# Side-chain replacements in a minibinder against UPF0147 protein EF806_02545

The target was the UPF0147 protein EF806_02545 from Euryarchaeota, or possibly one domain of it. Its binding site was a helical surface on which a tryptophan and other hydrophobic side chains lay among glutamates and small polar residues.

Target sequence: MMSTKEETIRECVDIIEKIIADASVPKNIRRVVGEVRSNILDESKDIPMRATMAISLLEEISSDSNMPLPTRTKIWEVISLLETISVD

Starting binder, 80 residues: QEFEEIIEKVEELAKENPSLSAHARFLIRVFRYFYEQAEKKGEEDLEEIKSDIRDILYKYFGDNDDEAYYLYRKVIKALQ

Backbone model:
Amino acid sequence: MMSTKEETIRECVDIIEKIIADASVPKNIRRVVGEVRSNILDESKDIPMRATMAISLLEEISSDSNMPLPTRTKIWEVISLLETISVD
Amino acid sequence: QEFEEIIEKVEELAKENPSLSAHARFLIRVFRYFYEQAEKKGEEDLEEIKSDIRDILYKYFGDNDDEAYYLYRKVIKALQ
Repeated sequence: MMSTKEETIRECVDIIEKIIADASVPKNIRRVVGEVRSNILDESKDIPMRATMAISLLEEISSDSNMPLPTRTKIWEVISLLETISVD
Repeated sequence: QEFEEIIEKVEELAKENPSLSAHARFLIRVFRYFYEQAEKKGEEDLEEIKSDIRDILYKYFGDNDDEAYYLYRKVIKALQ
């Protein structure tokens, strides 16, 4: 059975995997997004903590001027979703 | 500047309806990004920038509920 927070995590992972699979995305961005996926899926931490850590990583790469615009909007979508589950 | 006014209105609407908080955060990131682009390129590129914003918003809001659609319509009208 999946909670609403777990459904949100699923949505985030789906978007993240599209970024990782896109060869036009610079390797440094794909590497950080892969780390985000690992953090989001880390069941040793509660969901608000996973979301907070993931947001921090995504905010850090959001300043990269070389990020393609379609990738940037996907990262903003993921951040916006994670913000809904980062609070108790 | 027009984008700053849109950001302020989006923040106000999110305070009135907390269920829109994620949408408001997304929109603020969009408008701040393109505000910076407009400053770098000058105002002659503003219509191209607005077109890019409209495309992003259309894709983001495509399947949203009634409250998200209201926010979308307010923002699109402000871009005209």

Nothing was measured in a lab: all structures and outcomes were computed predictions.

The starting binder met the target with its second and third helices. Each variant was built from the working design, meaning the best design so far, and compared with it.

## Variant 1: His23Phe and Phe31Leu

Binder His23 and Phe31, both in helix 2, had no steady contact with the target. There was reason to expect that His23Phe with Phe31Leu made binding much weaker. The complex could no longer be modelled confidently, perhaps because the replacements disturbed how the main binding helix sat in the fold. Neither was kept.

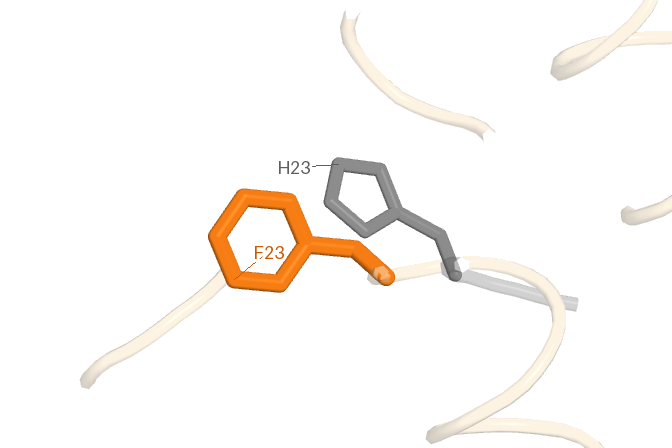
His23Phe, with the old side chain gray and the new one orange; target residues, otherwise blue, were too distant to draw. Dashes in these pictures mark polar contacts in a single prediction; some don't hold up in repeat predictions, and the text doesn't count them.

## Variant 2: Arg25Tyr

In helix 2, binder Arg25 lay against target Glu83 and formed a salt bridge with it. For predicted binding, Arg25Tyr was highly beneficial, and it entered the working design. The tyrosine rested on target Ser80, Glu83 and Thr84, suggesting that a broader fit to this polar patch outweighed the lost charge pair.

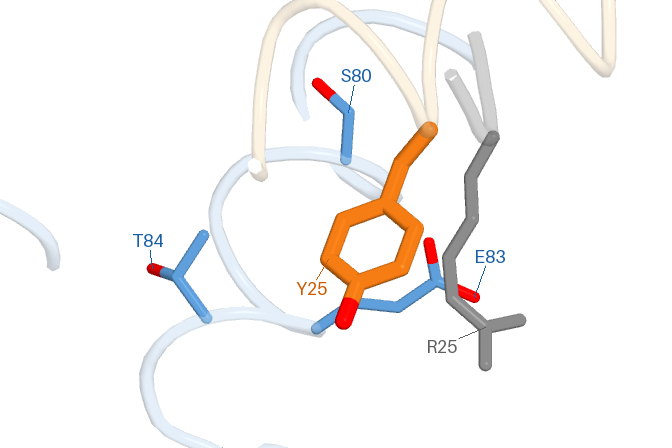
Arg25Tyr beside target Ser80, Glu83 and Thr84.

## Variant 3: Phe26Ala, Arg29Ser and Ile56Phe

Binder Phe26 touched target Trp76 and Glu77, while Arg29, also in helix 2, leaned on Trp76 and Ile79 and formed salt bridges with Glu59 and Glu83. From helix 3, Ile56 met target Leu69 and Thr73. The binder received Phe26Ala, Arg29Ser and Ile56Phe, and severe impairment of predicted binding followed. No reliable pose emerged. Shrinking two side chains around Trp76 was a plausible cause, though crowding at position 56 could also have contributed.

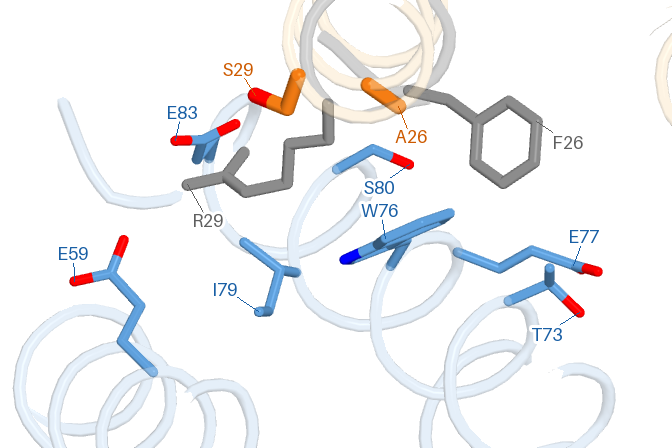
Arg29Ser and Phe26Ala laid onto the earlier pose, near target Glu59, Trp76, Glu77, Ile79 and Glu83.

## Variant 4: Ile49Leu and Ala78Val

Neither Ile49 in binder helix 3 nor Ala78 in helix 4 consistently touched the target. In silico, affinity with Ile49Leu and Ala78Val declined sharply relative to the working design. The new residues made no steady contact either, so the contacts did not explain the loss.

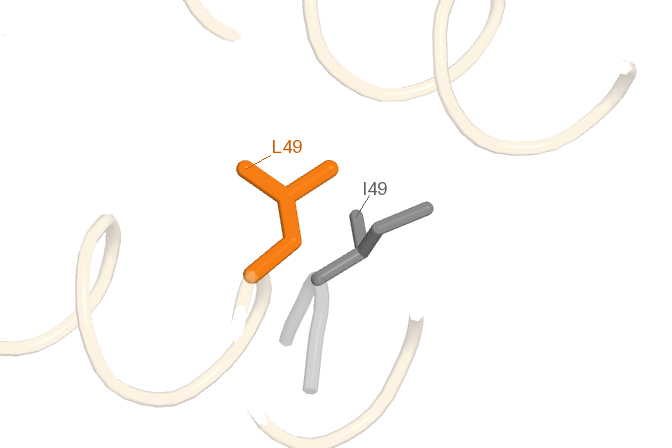
Ile49Leu, with no target residue near enough to draw.

## Variant 5: Tyr25Asn and Tyr72Phe

Binder Tyr25 covered target Ser80, Glu83 and Thr84, whereas Tyr72 in helix 4 had no regular target partner. Tyr25Asn with Tyr72Phe was expected to make binding much weaker. Asn25 offered only a hydrogen bond to Glu83, and binder Ile56 lost its contact with target Leu69. Reduced packing probably mattered, but the two replacements could not be judged separately.

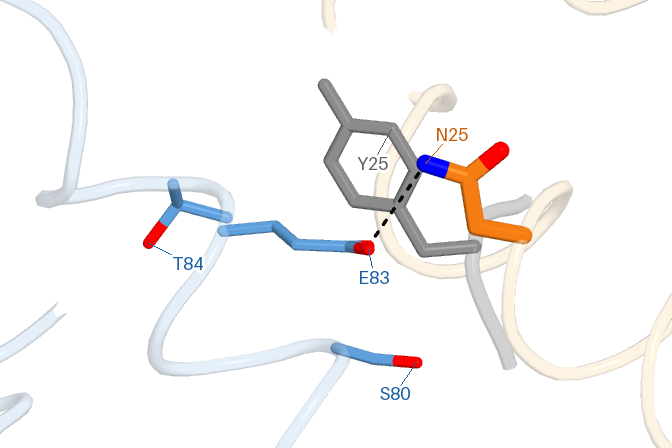
Tyr25Asn beside target Ser80, Glu83 and Thr84.

## Variant 6: Arg29His and Glu44Gly

Binder Arg29 paired with target Glu59 and Glu83 and touched Trp76 and Ile79; Glu44 in helix 3 had no lasting target contact. For modelled binding, Arg29His with Glu44Gly was about neutral, and the working design stayed unchanged. His29 still touched Trp76 and Ile79 and hydrogen-bonded to Glu83, which suggested that the salt bridges were dispensable.

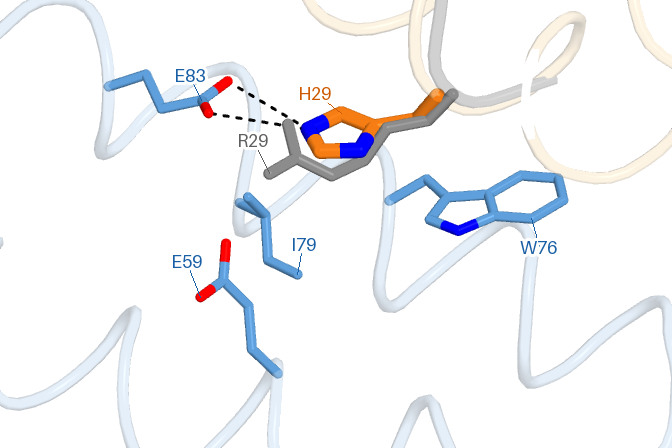
Arg29His among target Glu59, Trp76, Ile79 and Glu83.

## Variant 7: Phe26Asn

The ring of binder Phe26 lay against target Trp76 and Glu77. The binder was changed by Phe26Asn alone, and a large predicted impairment followed. The variant could not be placed confidently on the target. A small polar amide probably could not replace the broad nonpolar surface that phenylalanine presented to the tryptophan.

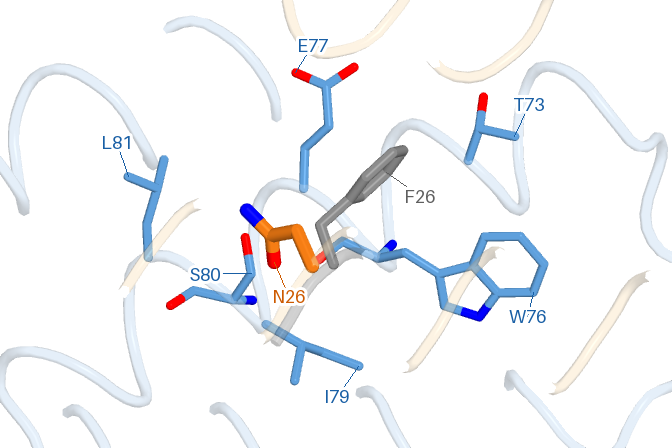
Phe26Asn laid onto the earlier pose, near target Thr73, Trp76, Glu77 and Ser80.

## Variant 8: Tyr60Gln

Tyr60, in binder helix 3, rested on target Glu77. The computed affinity of the Tyr60Gln variant fell far below that of the working design. Gln60 still touched Glu77 and even added a hydrogen bond to it. Exposed hydrogen bonds compete with water, so this one may have been poor compensation for the ring.

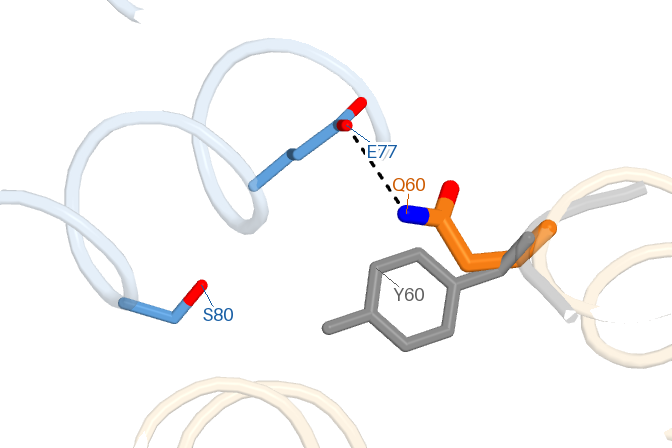
Tyr60Gln beside target Glu77 and Ser80.

## Variant 9: Arg29Trp and Val30Glu

Binder Arg29 and Val30 both touched target Trp76, with the arginine also reaching Glu59, Ile79 and Glu83. There was reason to expect much weaker binding from Arg29Trp with Val30Glu. The pose became uncertain. A carboxylate against Trp76 could have been costly to bury, and the new tryptophan may have been too bulky.

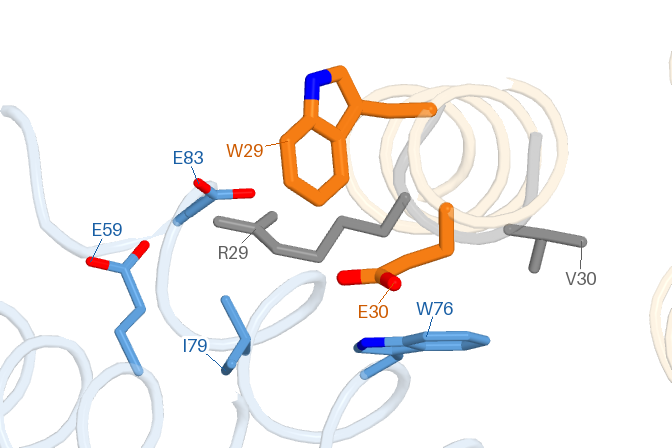
Arg29Trp and Val30Glu laid onto the earlier pose, with target Glu59, Trp76, Ile79 and Glu83.

## Variant 10: Tyr25Gln

Binder Tyr25 still spanned target Ser80, Glu83 and Thr84. For predicted binding, Tyr25Gln was highly detrimental. No dependable arrangement of the complex emerged. Glutamine could in principle form hydrogen bonds here, but its flexible side chain presumably settled less well on this patch.

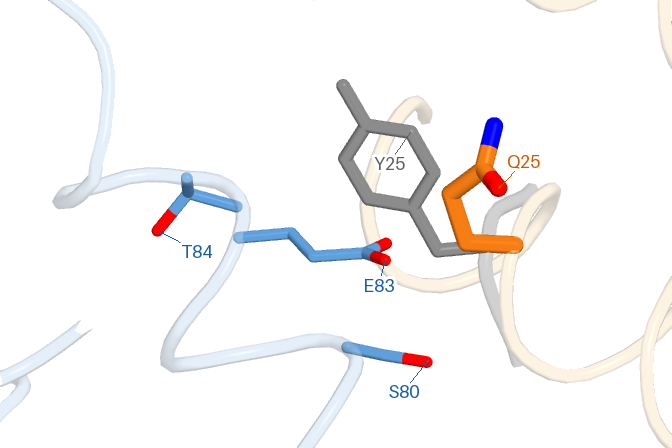
Tyr25Gln with target Ser80, Glu83 and Thr84.

## Variant 11: Phe26Tyr, Phe34Tyr and Tyr60Arg

Binder Phe26 touched target Trp76 and Glu77, Phe34 in helix 2 touched Leu69, and Tyr60 touched Glu77. After Phe26Tyr, Phe34Tyr and Tyr60Arg, what followed for modelled binding was impairment. Tyr26 kept both partners and Arg60 formed a salt bridge with Glu77, but Tyr34 only grazed Leu69. That loosened hydrophobic contact or the missing ring at position 60 might have been responsible.

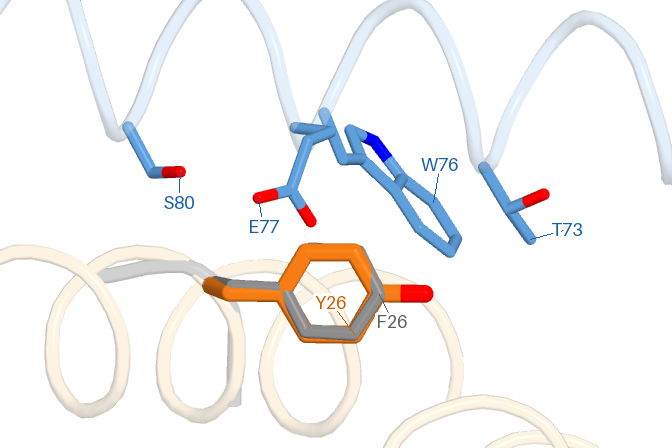
Phe26Tyr with target Thr73, Trp76, Glu77 and Ser80.

## Variant 12: Tyr25Glu and Tyr33His

Along binder helix 2, Tyr25 met target Ser80, Glu83 and Thr84, and Tyr33 met target Arg72 and Trp76. In silico, affinity with Tyr25Glu and Tyr33His dropped steeply from that of the working design. The binder's placement was unresolved. Glu25 may have been repelled by Glu83, and the smaller His33 may have covered Trp76 less well.

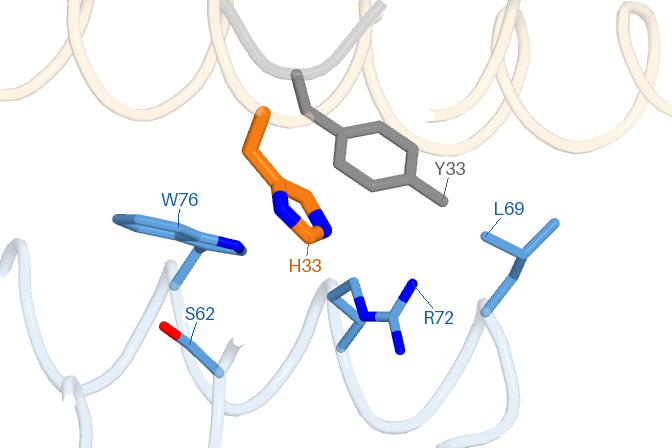
Tyr33His with target Ser62, Leu69, Arg72 and Trp76.

## Variant 13: Glu11Lys and Arg29His

Glu11 in binder helix 1 had no steady target contact, while Arg29 engaged target Glu59, Trp76, Ile79 and Glu83. Glu11Lys with Arg29His was expected to make binding stronger, and both were carried forward. His29 again lay against Trp76 and Ile79 and hydrogen-bonded to Glu83, and Lys11 found no regular partner.

Because Arg29His had been neutral alongside Glu44Gly, the accompanying replacement seemed to matter, although the contacts did not show how. Lys11 might have made the binder's overall charge better suited to an acidic site.

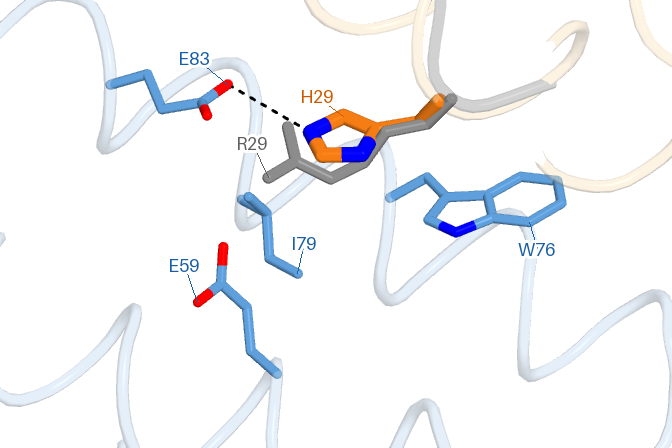
Arg29His with target Glu59, Trp76, Ile79 and Glu83.

## Variant 14: Tyr25Ala and Phe26Ile

Binder Tyr25 lay over target Ser80, Glu83 and Thr84, and its neighbour Phe26 over Trp76 and Glu77. For computed binding, Tyr25Ala with Phe26Ile was strongly detrimental. No convincing pose remained, probably because losing adjacent rings removed too much contact surface.

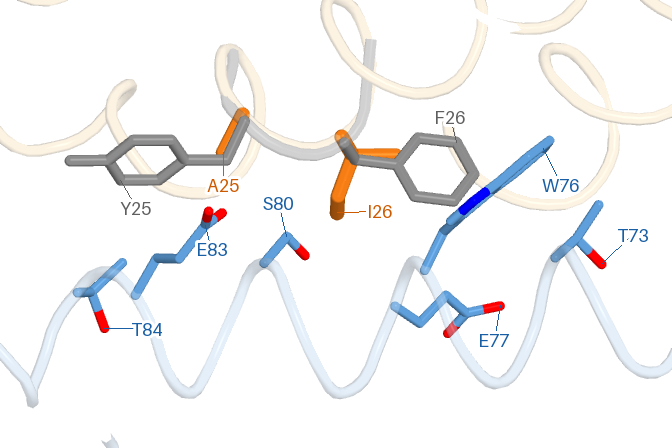
Phe26Ile and Tyr25Ala laid onto the earlier pose, near target Trp76, Glu77, Ser80, Glu83 and Thr84.

## Variant 15: Val30Ile

Binder Val30 sat against target Trp76. The binder was changed by Val30Ile, and predicted binding was impaired. Ile30 touched the same tryptophan, so the contacts gave no clear explanation; the space may have been too snug for an extra methyl group.

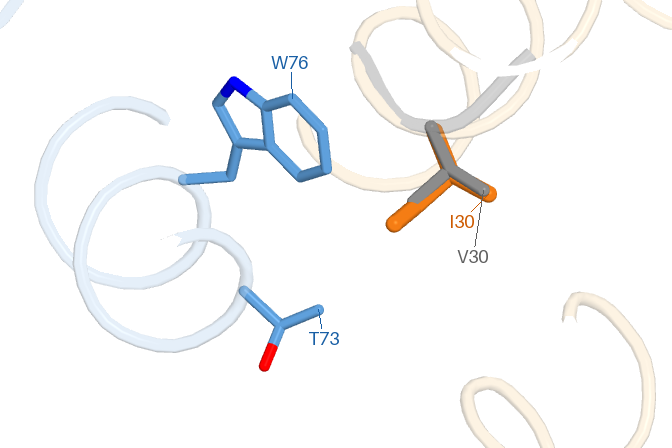
Val30Ile beside target Thr73 and Trp76.

## Variant 16: Phe26Met, His29Phe and Phe34Met

On the binder, Phe26 contacted target Trp76 and Glu77, His29 contacted Trp76, Ile79 and Glu83, and Phe34 contacted Leu69. Modelled affinity with Phe26Met, His29Phe and Phe34Met declined greatly relative to the working design. The complex had no trustworthy pose. Flexible methionines may have fitted worse than the rings, and a phenylalanine side chain could not hydrogen-bond to Glu83.

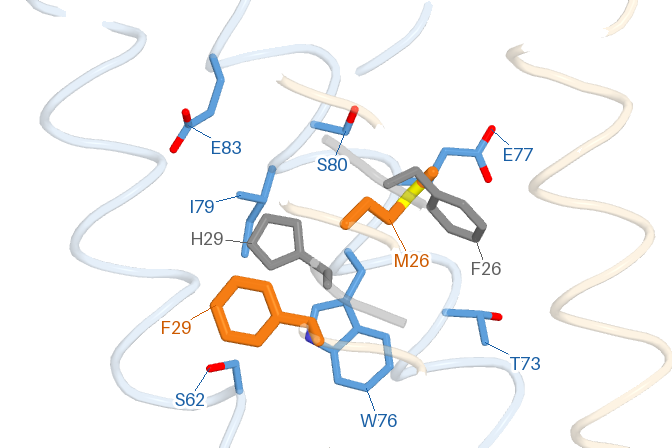
Phe26Met and His29Phe near target Trp76, Glu77, Ile79 and Glu83.

## Variant 17: Glu4Asp, Leu13Phe and Tyr25Asn

Glu4 and Leu13, in binder helix 1, lacked steady target contacts, while Tyr25 rested on target Ser80, Glu83 and Thr84. There was reason to expect that Glu4Asp, Leu13Phe and Tyr25Asn together made binding stronger, and all three were kept.

Asn25 fitted against Ser80 and Glu83, hydrogen-bonding to Glu83 and to the Ser80 backbone. Binder Ala22 gained contact with target Leu81, and the backbone of binder Phe26 gained a hydrogen bond to Ser80. Asp4 and Phe13 made no steady target contact. Tyr25Asn had accompanied a large predicted loss in variant 5, so its value apparently depended on context. His29, the helix 1 replacements or the retained Tyr72 may have let helix 2 sit more closely.

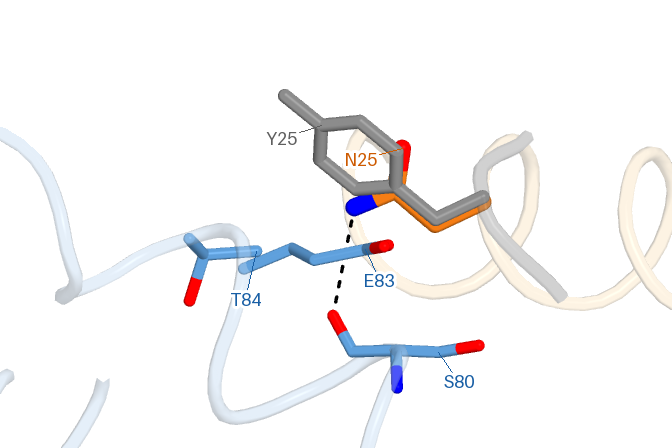
Tyr25Asn with target Ser80, Glu83 and Thr84.

## The resulting design

Variant 17 was the best overall, carrying Glu4Asp, Glu11Lys, Leu13Phe, Arg25Asn and Arg29His relative to the start. Its interface was modelled confidently, and its predicted binding was far stronger than the starting binder's.

Final sequence: QEFDEIIEKVKEFAKENPSLSAHANFLIHVFRYFYEQAEKKGEEDLEEIKSDIRDILYKYFGDNDDEAYYLYRKVIKALQ

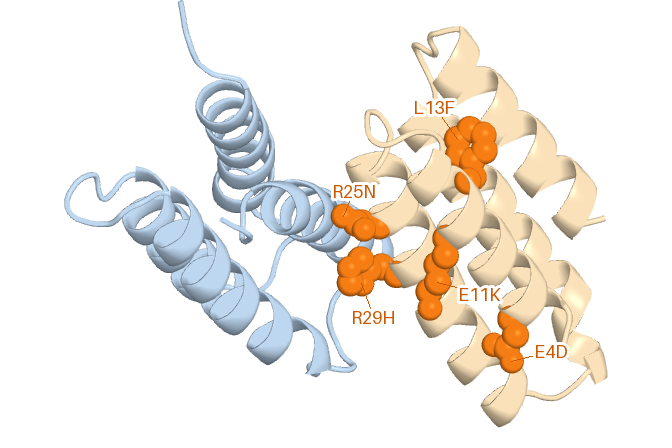
The whole final complex, with the target pale blue, the binder pale orange and side chains that differ from the start as orange spheres.

## What this target wanted from a binder

The predictions favored enclosing target Trp76 with binder Phe26, His29, Val30 and Tyr33. Single replacements supported phenylalanine over asparagine at 26, valine over isoleucine at 30, and tyrosine over glutamine at 60, against target Glu77. Hydrophobic Phe34 and Ile56 covered target Leu69, although they, like Tyr33, were only replaced in combinations.

Near target Ser80 and Glu83, the predictions favored close-fitting side chains able to form hydrogen bonds, with no need for salt bridges. Histidine served at binder position 29, and position 25 took tyrosine or, in a suitable background, asparagine.

They disfavored removing the ring at 26, placing glutamine at 25, and trading aromatic packing at 60 for a polar contact. Combinations that put glutamate at 25 or 30 also fared badly. Even conservative replacements outside the interface could carry a large predicted cost.